Side-chain chemistry of a minibinder against 8-oxo-dGTP diphosphatase

How does a small helical protein grip a surface where charged and oily groups lie side by side? This site on 8-oxo-dGTP diphosphatase from Actinomycetes spreads arginines, aspartates, aromatic rings and aliphatic side chains mostly over strands and loops. Covering nonpolar groups is generally favorable, whereas taking water from a charge is costly unless a partner replaces it.

Target sequence: MTGRSVVAGVLVRDDRVLLGHRSPSRRWYPDVWDFPGGHVEPGEDGAAALARELREEVGVTPREAEPVLTVDDGDVHLVLYVVRAWDGDPRDLQPDEHDELRWVTAAELRGLRLAHPSYAGLVQRLVGPGPARDRAAAD

Starting binder, 70 residues: PPPFTEEQQRKYFQLAQFSDEEYDKAEALYEKHGLVNDEPDPSVFAYKLQKFLDEHRDEAAALGLLPRAQ

In silico complex, binder last:
Amino acid sequence: MTGRSVVAGVLVRDDRVLLGHRSPSRRWYPDVWDFPGGHVEPGEDGAAALARELREEVGVTPREAEPVLTVDDGDVHLVLYVVRAWDGDPRDLQPDEHDELRWVTAAELRGLRLAHPSYAGLVQRLVGPGPARDRAAAD
Amino acid sequence: PPPFTEEQQRKYFQLAQFSDEEYDKAEALYEKHGLVNDEPDPSVFAYKLQKFLDEHRDEAAALGLLPRAQ
């Protein structure tokens, strides 16, 4: 088992996903864009951890969440969930950790310094032009 | 400043998962070895810190910061 179990939520609204910019002045957290999320605590499953982290960080309660990508790098095991419905309006509830929240398209995301290289491909699949989205229209 | 390499991006990702307490332990270990954070760019320091922890794997593992090597 790896040392760190982490979850993050890809909130989807129209053709955009929500990212937070980690503060450049914090010595602990790199100057990059990341999805809201955090560690799975003892006794917590991934969906419960995701709901807790989204409430704490951006003030939303997900009504659904589907795991869509697993990332293993070093001792980190991250599960990314797509979230298409929630209660509440996203806002930055942890300003010590982030200095901006932003809704971005797949194209805009590729211009950002991201926390992990897999994010661009994932977001392209979720909200960008691609075979999965275009197949529904063609069929 | 130039874009991250994928290696640098992965190191940021790993450090981004540290708690404040884990960062405090990592920085204390860094200082114990006579090193100081003199980097104005936090991304450069994060890369240096991750490299330092890899080079001191046994001590980092004893502090719970990294797994032991397999």

Nothing here is measured at the bench: all structures and outcomes are computed. Each round alters the baseline, meaning the best design so far, and is compared with it.

Round 1. F18P/E22R/P42K alters a loop, helix 2 and helix 3 of the starting binder, which has no reliable placement on the target from which to read contacts. Following these changes, predicted binding is reduced. The variant cannot be placed either, so no structural explanation is available, and the start remains the baseline.

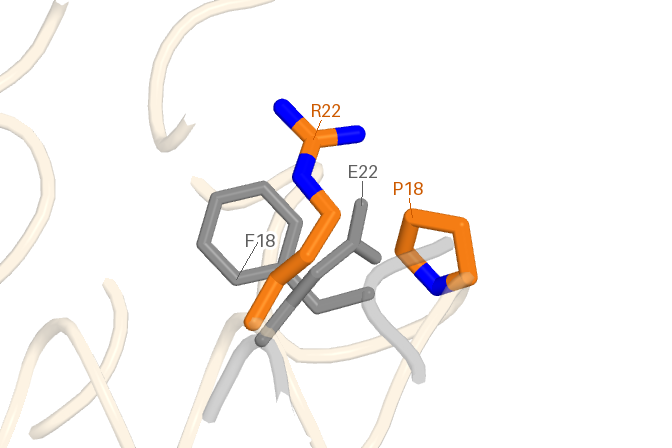
F18P and E22R, with the old binder laid onto the new pose, old side chains gray and new ones orange; target residues, blue in close-ups, are too distant to appear here. The close-ups each come from a single predicted structure, whose polar contacts are dashed; only those that persist from model to model count as bonds in the text.

Round 2. Y12G/R68P removes a ring from helix 1 and puts proline in the C-terminal tail, again without known contacts for the old residues. The pair makes predicted binding far stronger and is carried forward. A well-defined complex appears, with G12 grazing target Y29 and P68 grazing target M1. Tyrosine may have obstructed the helix's approach, although neither change is tested alone.

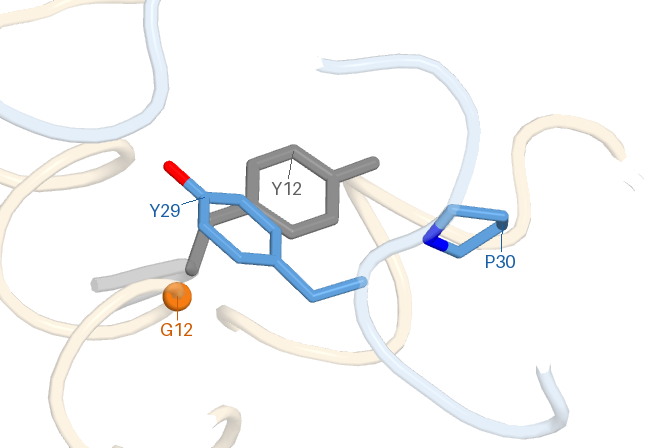
Y12G beside target Y29 and P30.

Round 3. The changes are F4I/Y23E/L65R. Loop residue F4 lies against target Y29, V32 and R113; Y23 in helix 2 touches target R27 and W28 and hydrogen-bonds to the R27 backbone; and the backbone of tail residue L65 bonds to target R4. After these changes, the binder is expected to hold on far more loosely than the baseline does. I4 gives up V32, E23 bonds to W28 but leaves R27, and R65 trades R4 for target T2. Hydrogen bonds to target D73 and W28 vanish elsewhere, suggesting widely spread damage.

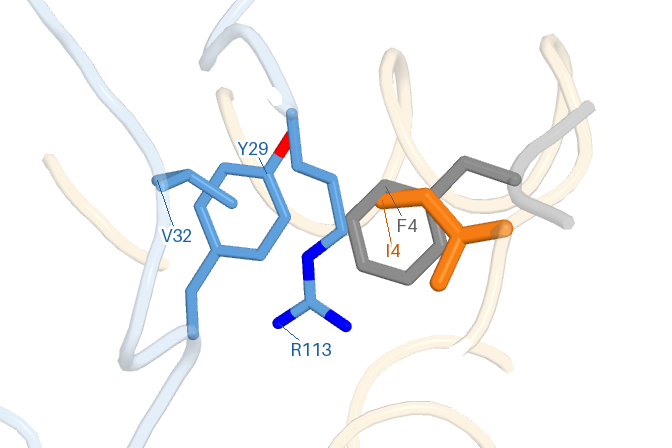
F4I with target Y29, V32 and R113.

Round 4. D20E/L66M/P67K involves helix 2, where D20 pairs with target R27 and touches W28, and the tail, where L66 brushes target M1 and D75 and P67 meets target T2. For this combination, computed binding is higher, and it becomes the baseline. E20 and M66 keep their predecessors' contacts, while K67 reaches target T2 and G3, hydrogen-bonds to the G74 backbone, and bonds through its own backbone to D75. Replacing proline frees a backbone NH, which may help, but the credit cannot be assigned. Binder Q17 also gains contact with target V76, and binder F18 a backbone bond to target W28.

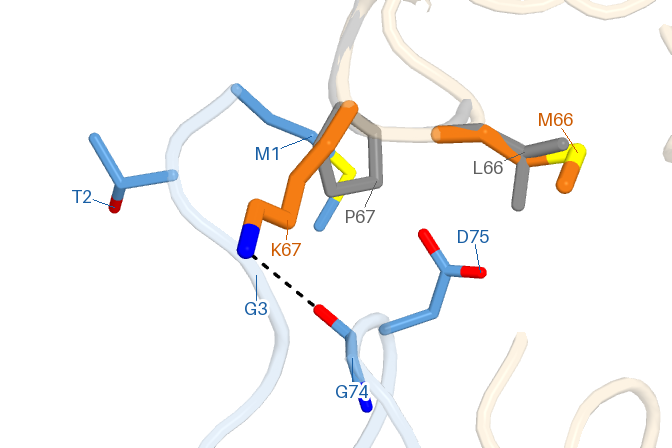
P67K and L66M among target M1, T2, G3, G74 and D75.

Round 5. F18M/E22Y/D41W replaces loop residue F18, which contacts target R4 and W28, and two acids: E22 in helix 2, paired with target R4, and loop residue D41, paired with target R113. Introducing these changes sharply decreases predicted affinity. No dependable pose remains. Removing the arginines' charge partners is a plausible cause, though the lost ring may matter too.

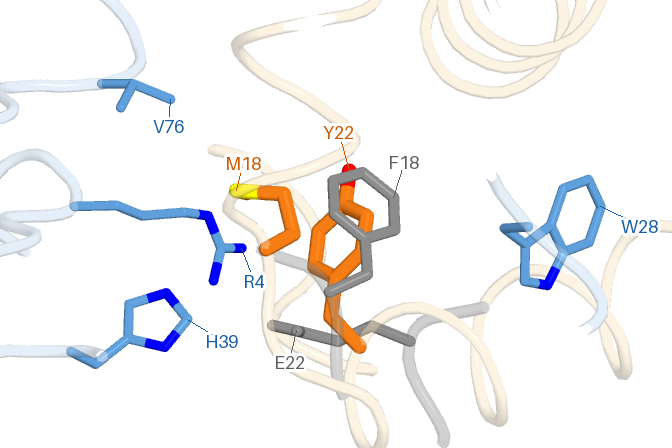
F18M and E22Y with target R4, W28, H39 and V76.

Round 6. M66L restores the starting leucine at a tail position that only skims target M1 and D75. It is likely a major setback for modelled binding. The binder no longer settles into a defined position, a result that such faint contacts do not explain.

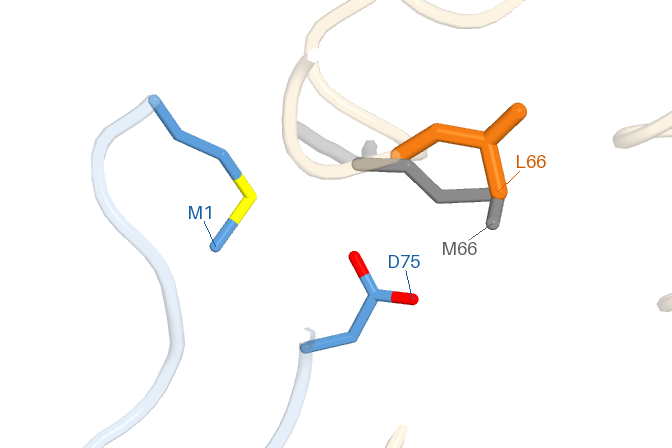
M66L near target M1 and D75, with the variant laid onto the earlier design's pose.

Round 7. Y23M/M66N replaces that same tail methionine along with the helix 2 tyrosine that rests on target R27 and W28. Following these changes, predicted binding is greatly reduced, and the placement becomes uncertain. Methionine offers neither a flat ring nor a hydroxyl for the R27 backbone, which could account for the loss, but M66N may contribute.

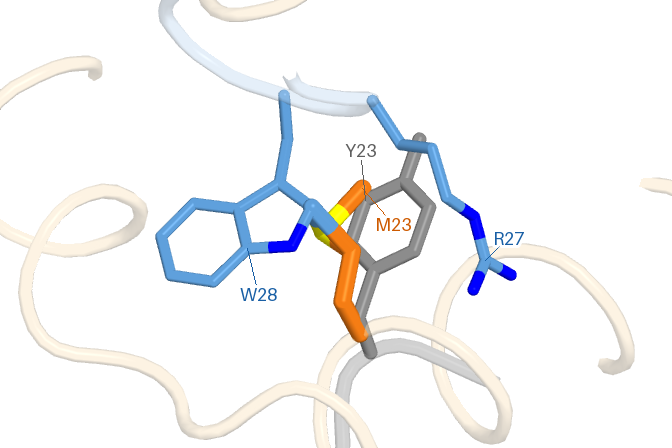
Y23M beside target R27 and W28.

Round 8. F4M/F13V exchanges two phenylalanines: F4, against target Y29, V32 and R113, and F13 in helix 1, nestled among target V76, L78, A115 and H116. The pair makes computed binding much weaker. No trustworthy complex emerges. Valine is probably too short to fill the largely nonpolar space around position 13, although its effect is not isolated.

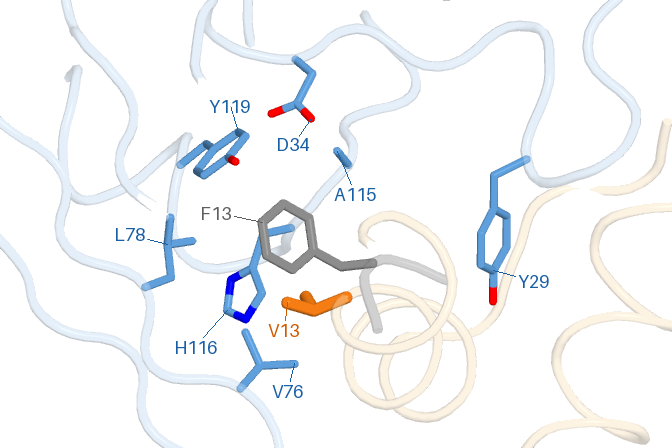
F13V with target Y29, D34, V76, L78, A115, H116 and Y119.

Round 9. F4L changes only the loop phenylalanine that meets target Y29, V32 and R113. After this change, the binder is predicted to hold on more tightly than the baseline does, so L4 is kept. Leucine retains just the R113 contact, and binder P1 now leans on that arginine too. A smaller side chain may let the N-terminus settle better, even though it touches less of the target itself.

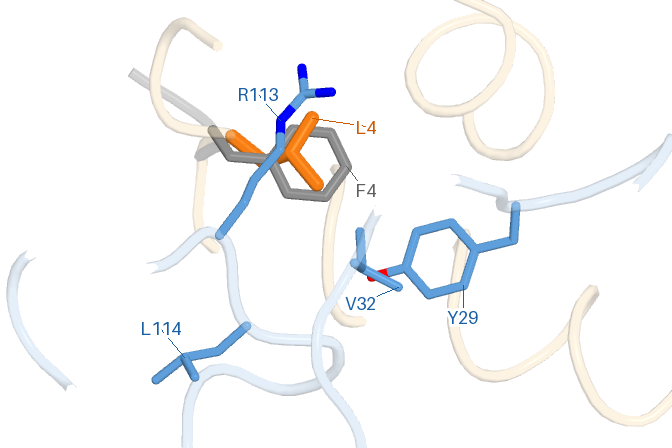
F4L with target Y29, V32, R113 and L114.

Round 10. D41Y/K67W puts aromatics in place of the loop aspartate paired with target R113 and the tail lysine lying along target M1, T2, G3 and D75. For this pair, predicted binding is far lower. The pose is no longer reliable. Tyrosine cannot preserve the salt bridge, and tryptophan may fit poorly where a flexible lysine lay; either could be responsible.

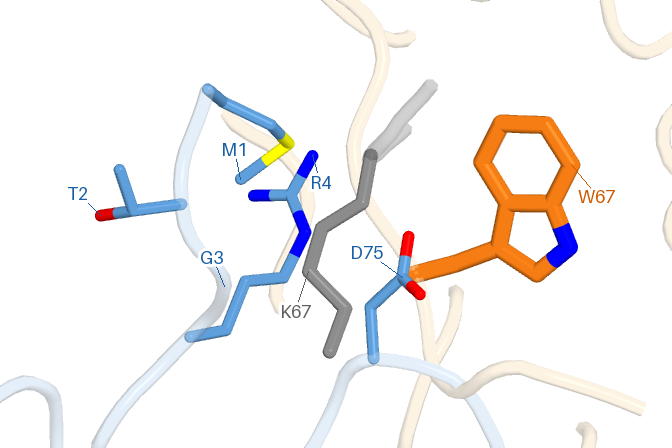
K67W near target M1, T2, G3, R4 and D75, with the variant laid onto the earlier design's pose.

Round 11. A46R enlarges a helix 3 residue whose methyl group sits against target Y29. Introducing it greatly decreases modelled affinity. R46 still touches Y29, but binder P2 and D41 lose their hydrogen bond and salt bridge to target R113, and binder F18 loses its bond to target W28. The added bulk and positive charge probably disturb the surrounding fit.

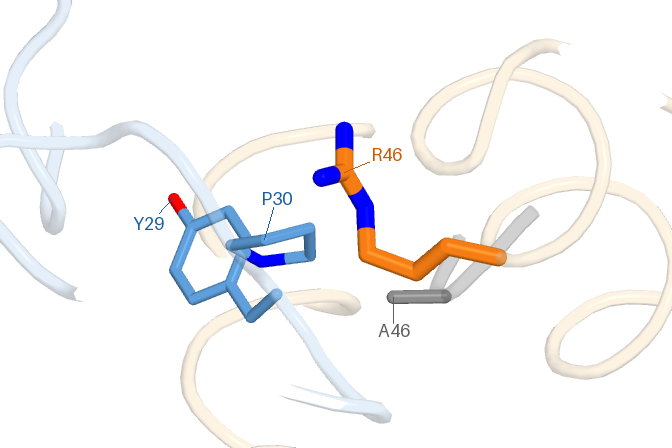
A46R beside target Y29 and P30.

Round 12. A16L/Q17N/M66Q alters the lightly engaged tail methionine and the end of helix 1. There A16 touches target Y29, while Q17 covers target V6 and V76 and bonds through its backbone to target R4 and H39. The set is likely a large setback for predicted binding. L16 adds target A115, which binder F13 loses; N17 keeps only the H39 bond; and Q66 merely brushes target D75. Leucine may crowd F13, and asparagine seems too short to reach the valines.

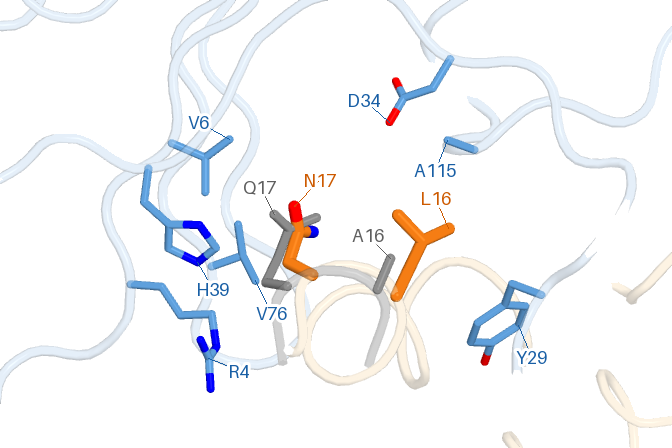
Q17N and A16L with target R4, V6, Y29, D34, H39, V76 and A115.

Round 13. F13R/L65P replaces the helix 1 ring seated among target V76, L78, A115 and H116, and the tail leucine whose backbone bonds to target R4. Following these changes, computed binding is sharply reduced, leaving no clear binding mode. A charge is probably unwelcome on that nonpolar patch, and proline may also distort the tail.

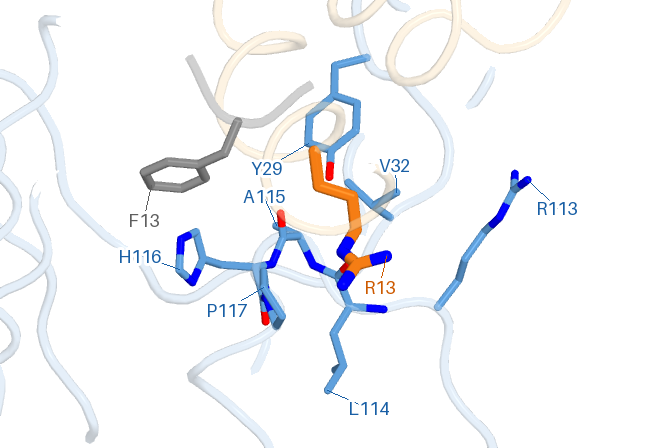
F13R with target Y29, V32 and R113 through P117, with the variant laid onto the earlier design's pose.

Round 14. K11F/M66L changes a helix 1 lysine with no lasting target contact and the methionine that skims target M1 and D75. The pair makes predicted binding essentially no different, and the baseline stands. F11 finds no steady partner, and L66 skims the same residues. Unlike in round 6, M66L is tolerated here, alongside L4 and F11, so its effect may depend on context or on variability in the prediction.

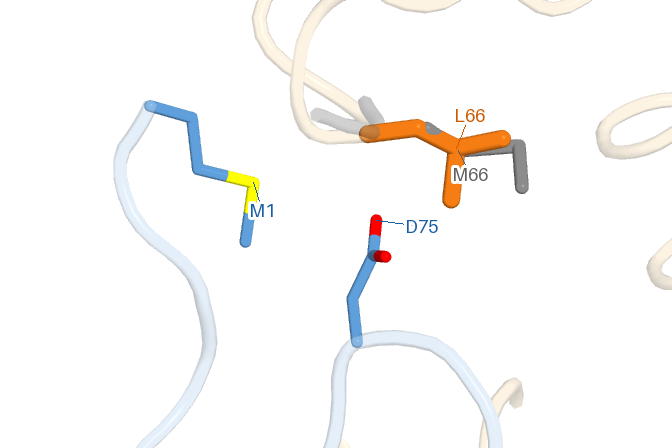
M66L beside target M1 and D75.

Round 15. Q9V/P42I alters helices 1 and 3. Q9 hydrogen-bonds to the backbone of target L114, bonds through its own backbone to Y29, and touches H116 and P117; binder P42 rests on target P30. After these changes, the binder is expected to hold on much more loosely than the baseline does. Most contacts survive, but the L114 bond disappears and binder P1 leaves target R113. The missing glutamine amide is a reasonable suspect, though P42I is not excluded.

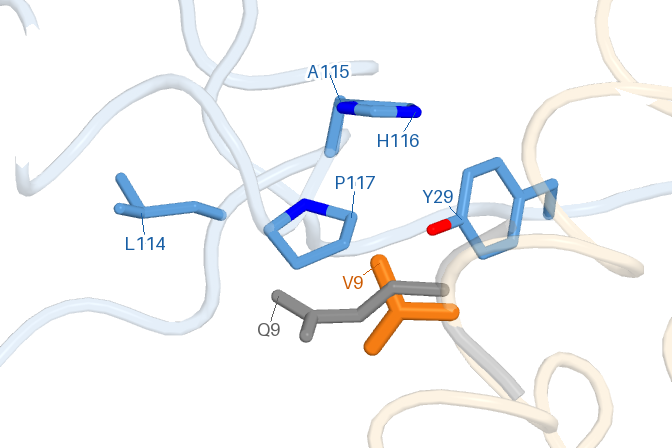
Q9V with target Y29, L114, A115, H116 and P117.

Round 16. S19Y enlarges a loop serine at the fringe of target W28. For this change, modelled binding is far lower. Tyrosine makes no more of that contact, while binder F18 and P2 lose their backbone bonds to target W28 and R113, and binder K67 leaves target M1. The ring may shift the binder without offering anything in return.

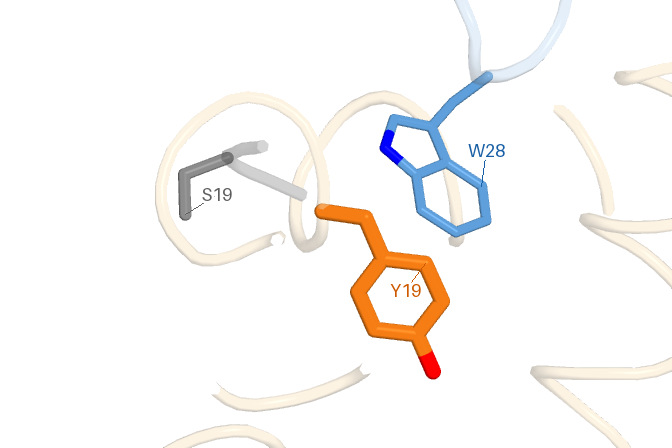
S19Y beside target W28.

Round 17. D24T replaces a helix 2 aspartate that forms a salt bridge with target R27. Introducing it leaves predicted affinity about unchanged, and the baseline keeps D24. Threonine hydrogen-bonds to the same arginine. A neutral partner may suffice because binder E20 and E27 supply negative charge nearby.

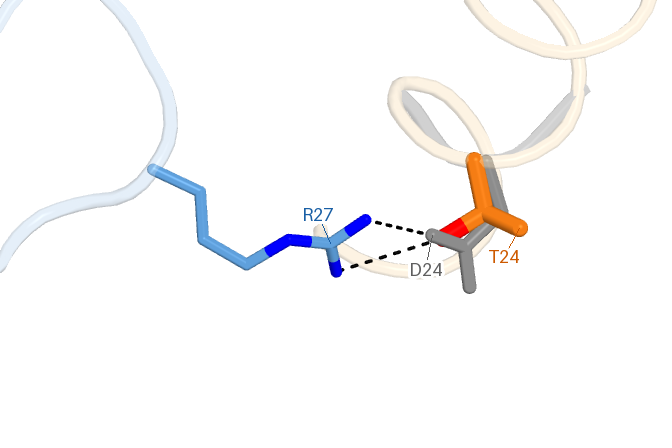
D24T beside target R27.

Round 18. L4T/Q9F/A46V changes the loop leucine on target R113, the helix 1 glutamine bonded to target Y29 and L114, and the helix 3 alanine on Y29. The set is likely a severe setback for computed binding. The binder cannot be placed with confidence. Lost hydrogen bonding at position 9 and extra bulk at 46 would agree with earlier rounds, but the effects are inseparable.

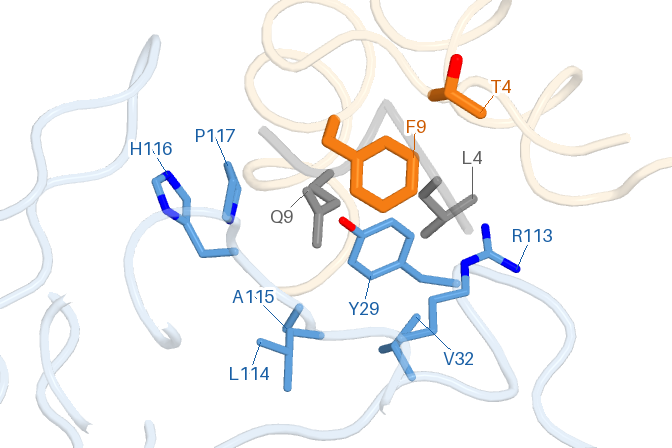
Q9F and L4T with target Y29, V32 and R113 through P117.

The highest-ranked design is the round 9 variant, which carries F4L/Y12G/D20E/L66M/P67K/R68P and is predicted to bind far better than the start.

Its sequence: PPPLTEEQQRKGFQLAQFSEEEYDKAEALYEKHGLVNDEPDPSVFAYKLQKFLDEHRDEAAALGLMKPAQ

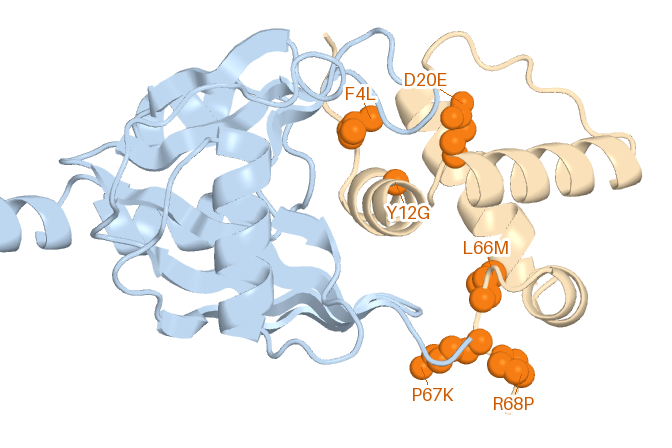
The whole final complex, with the target pale blue, the binder pale orange and side chains that differ from the start as orange spheres.

The predictions favor an interface built around helix 1, with a large nonpolar side chain at binder position 13 against target V76, L78, A115 and H116. Glutamine suits position 9, where it bonds to the target L114 backbone, and position 17, where it reaches target V6 and V76. In helix 2, tyrosine at 23 suits target R27 and W28. These preferences all rest on combined changes.

Around this core, the favored design answers the target's arginines with acids: binder E22 for R4, binder D41 for R113, and binder E20, D24 and E27 for R27, although a neutral hydrogen-bonding residue also serves at 24. Near the binder's ends, leucine is preferred to phenylalanine at 4, and lysine at 67 accompanies a closer fit to the target's N-terminus and D75. Methionine is the cautious choice at 66, for reasons its contacts leave unclear.

The predictions also favor small residues facing target W28 and Y29. Single changes support serine at binder position 19 and alanine at 46, while combined changes point to glycine at 12 and alanine at 16. They argue against adding bulk beside those target rings, placing charge on the nonpolar patch, or exchanging the arginines' acidic partners for aromatics.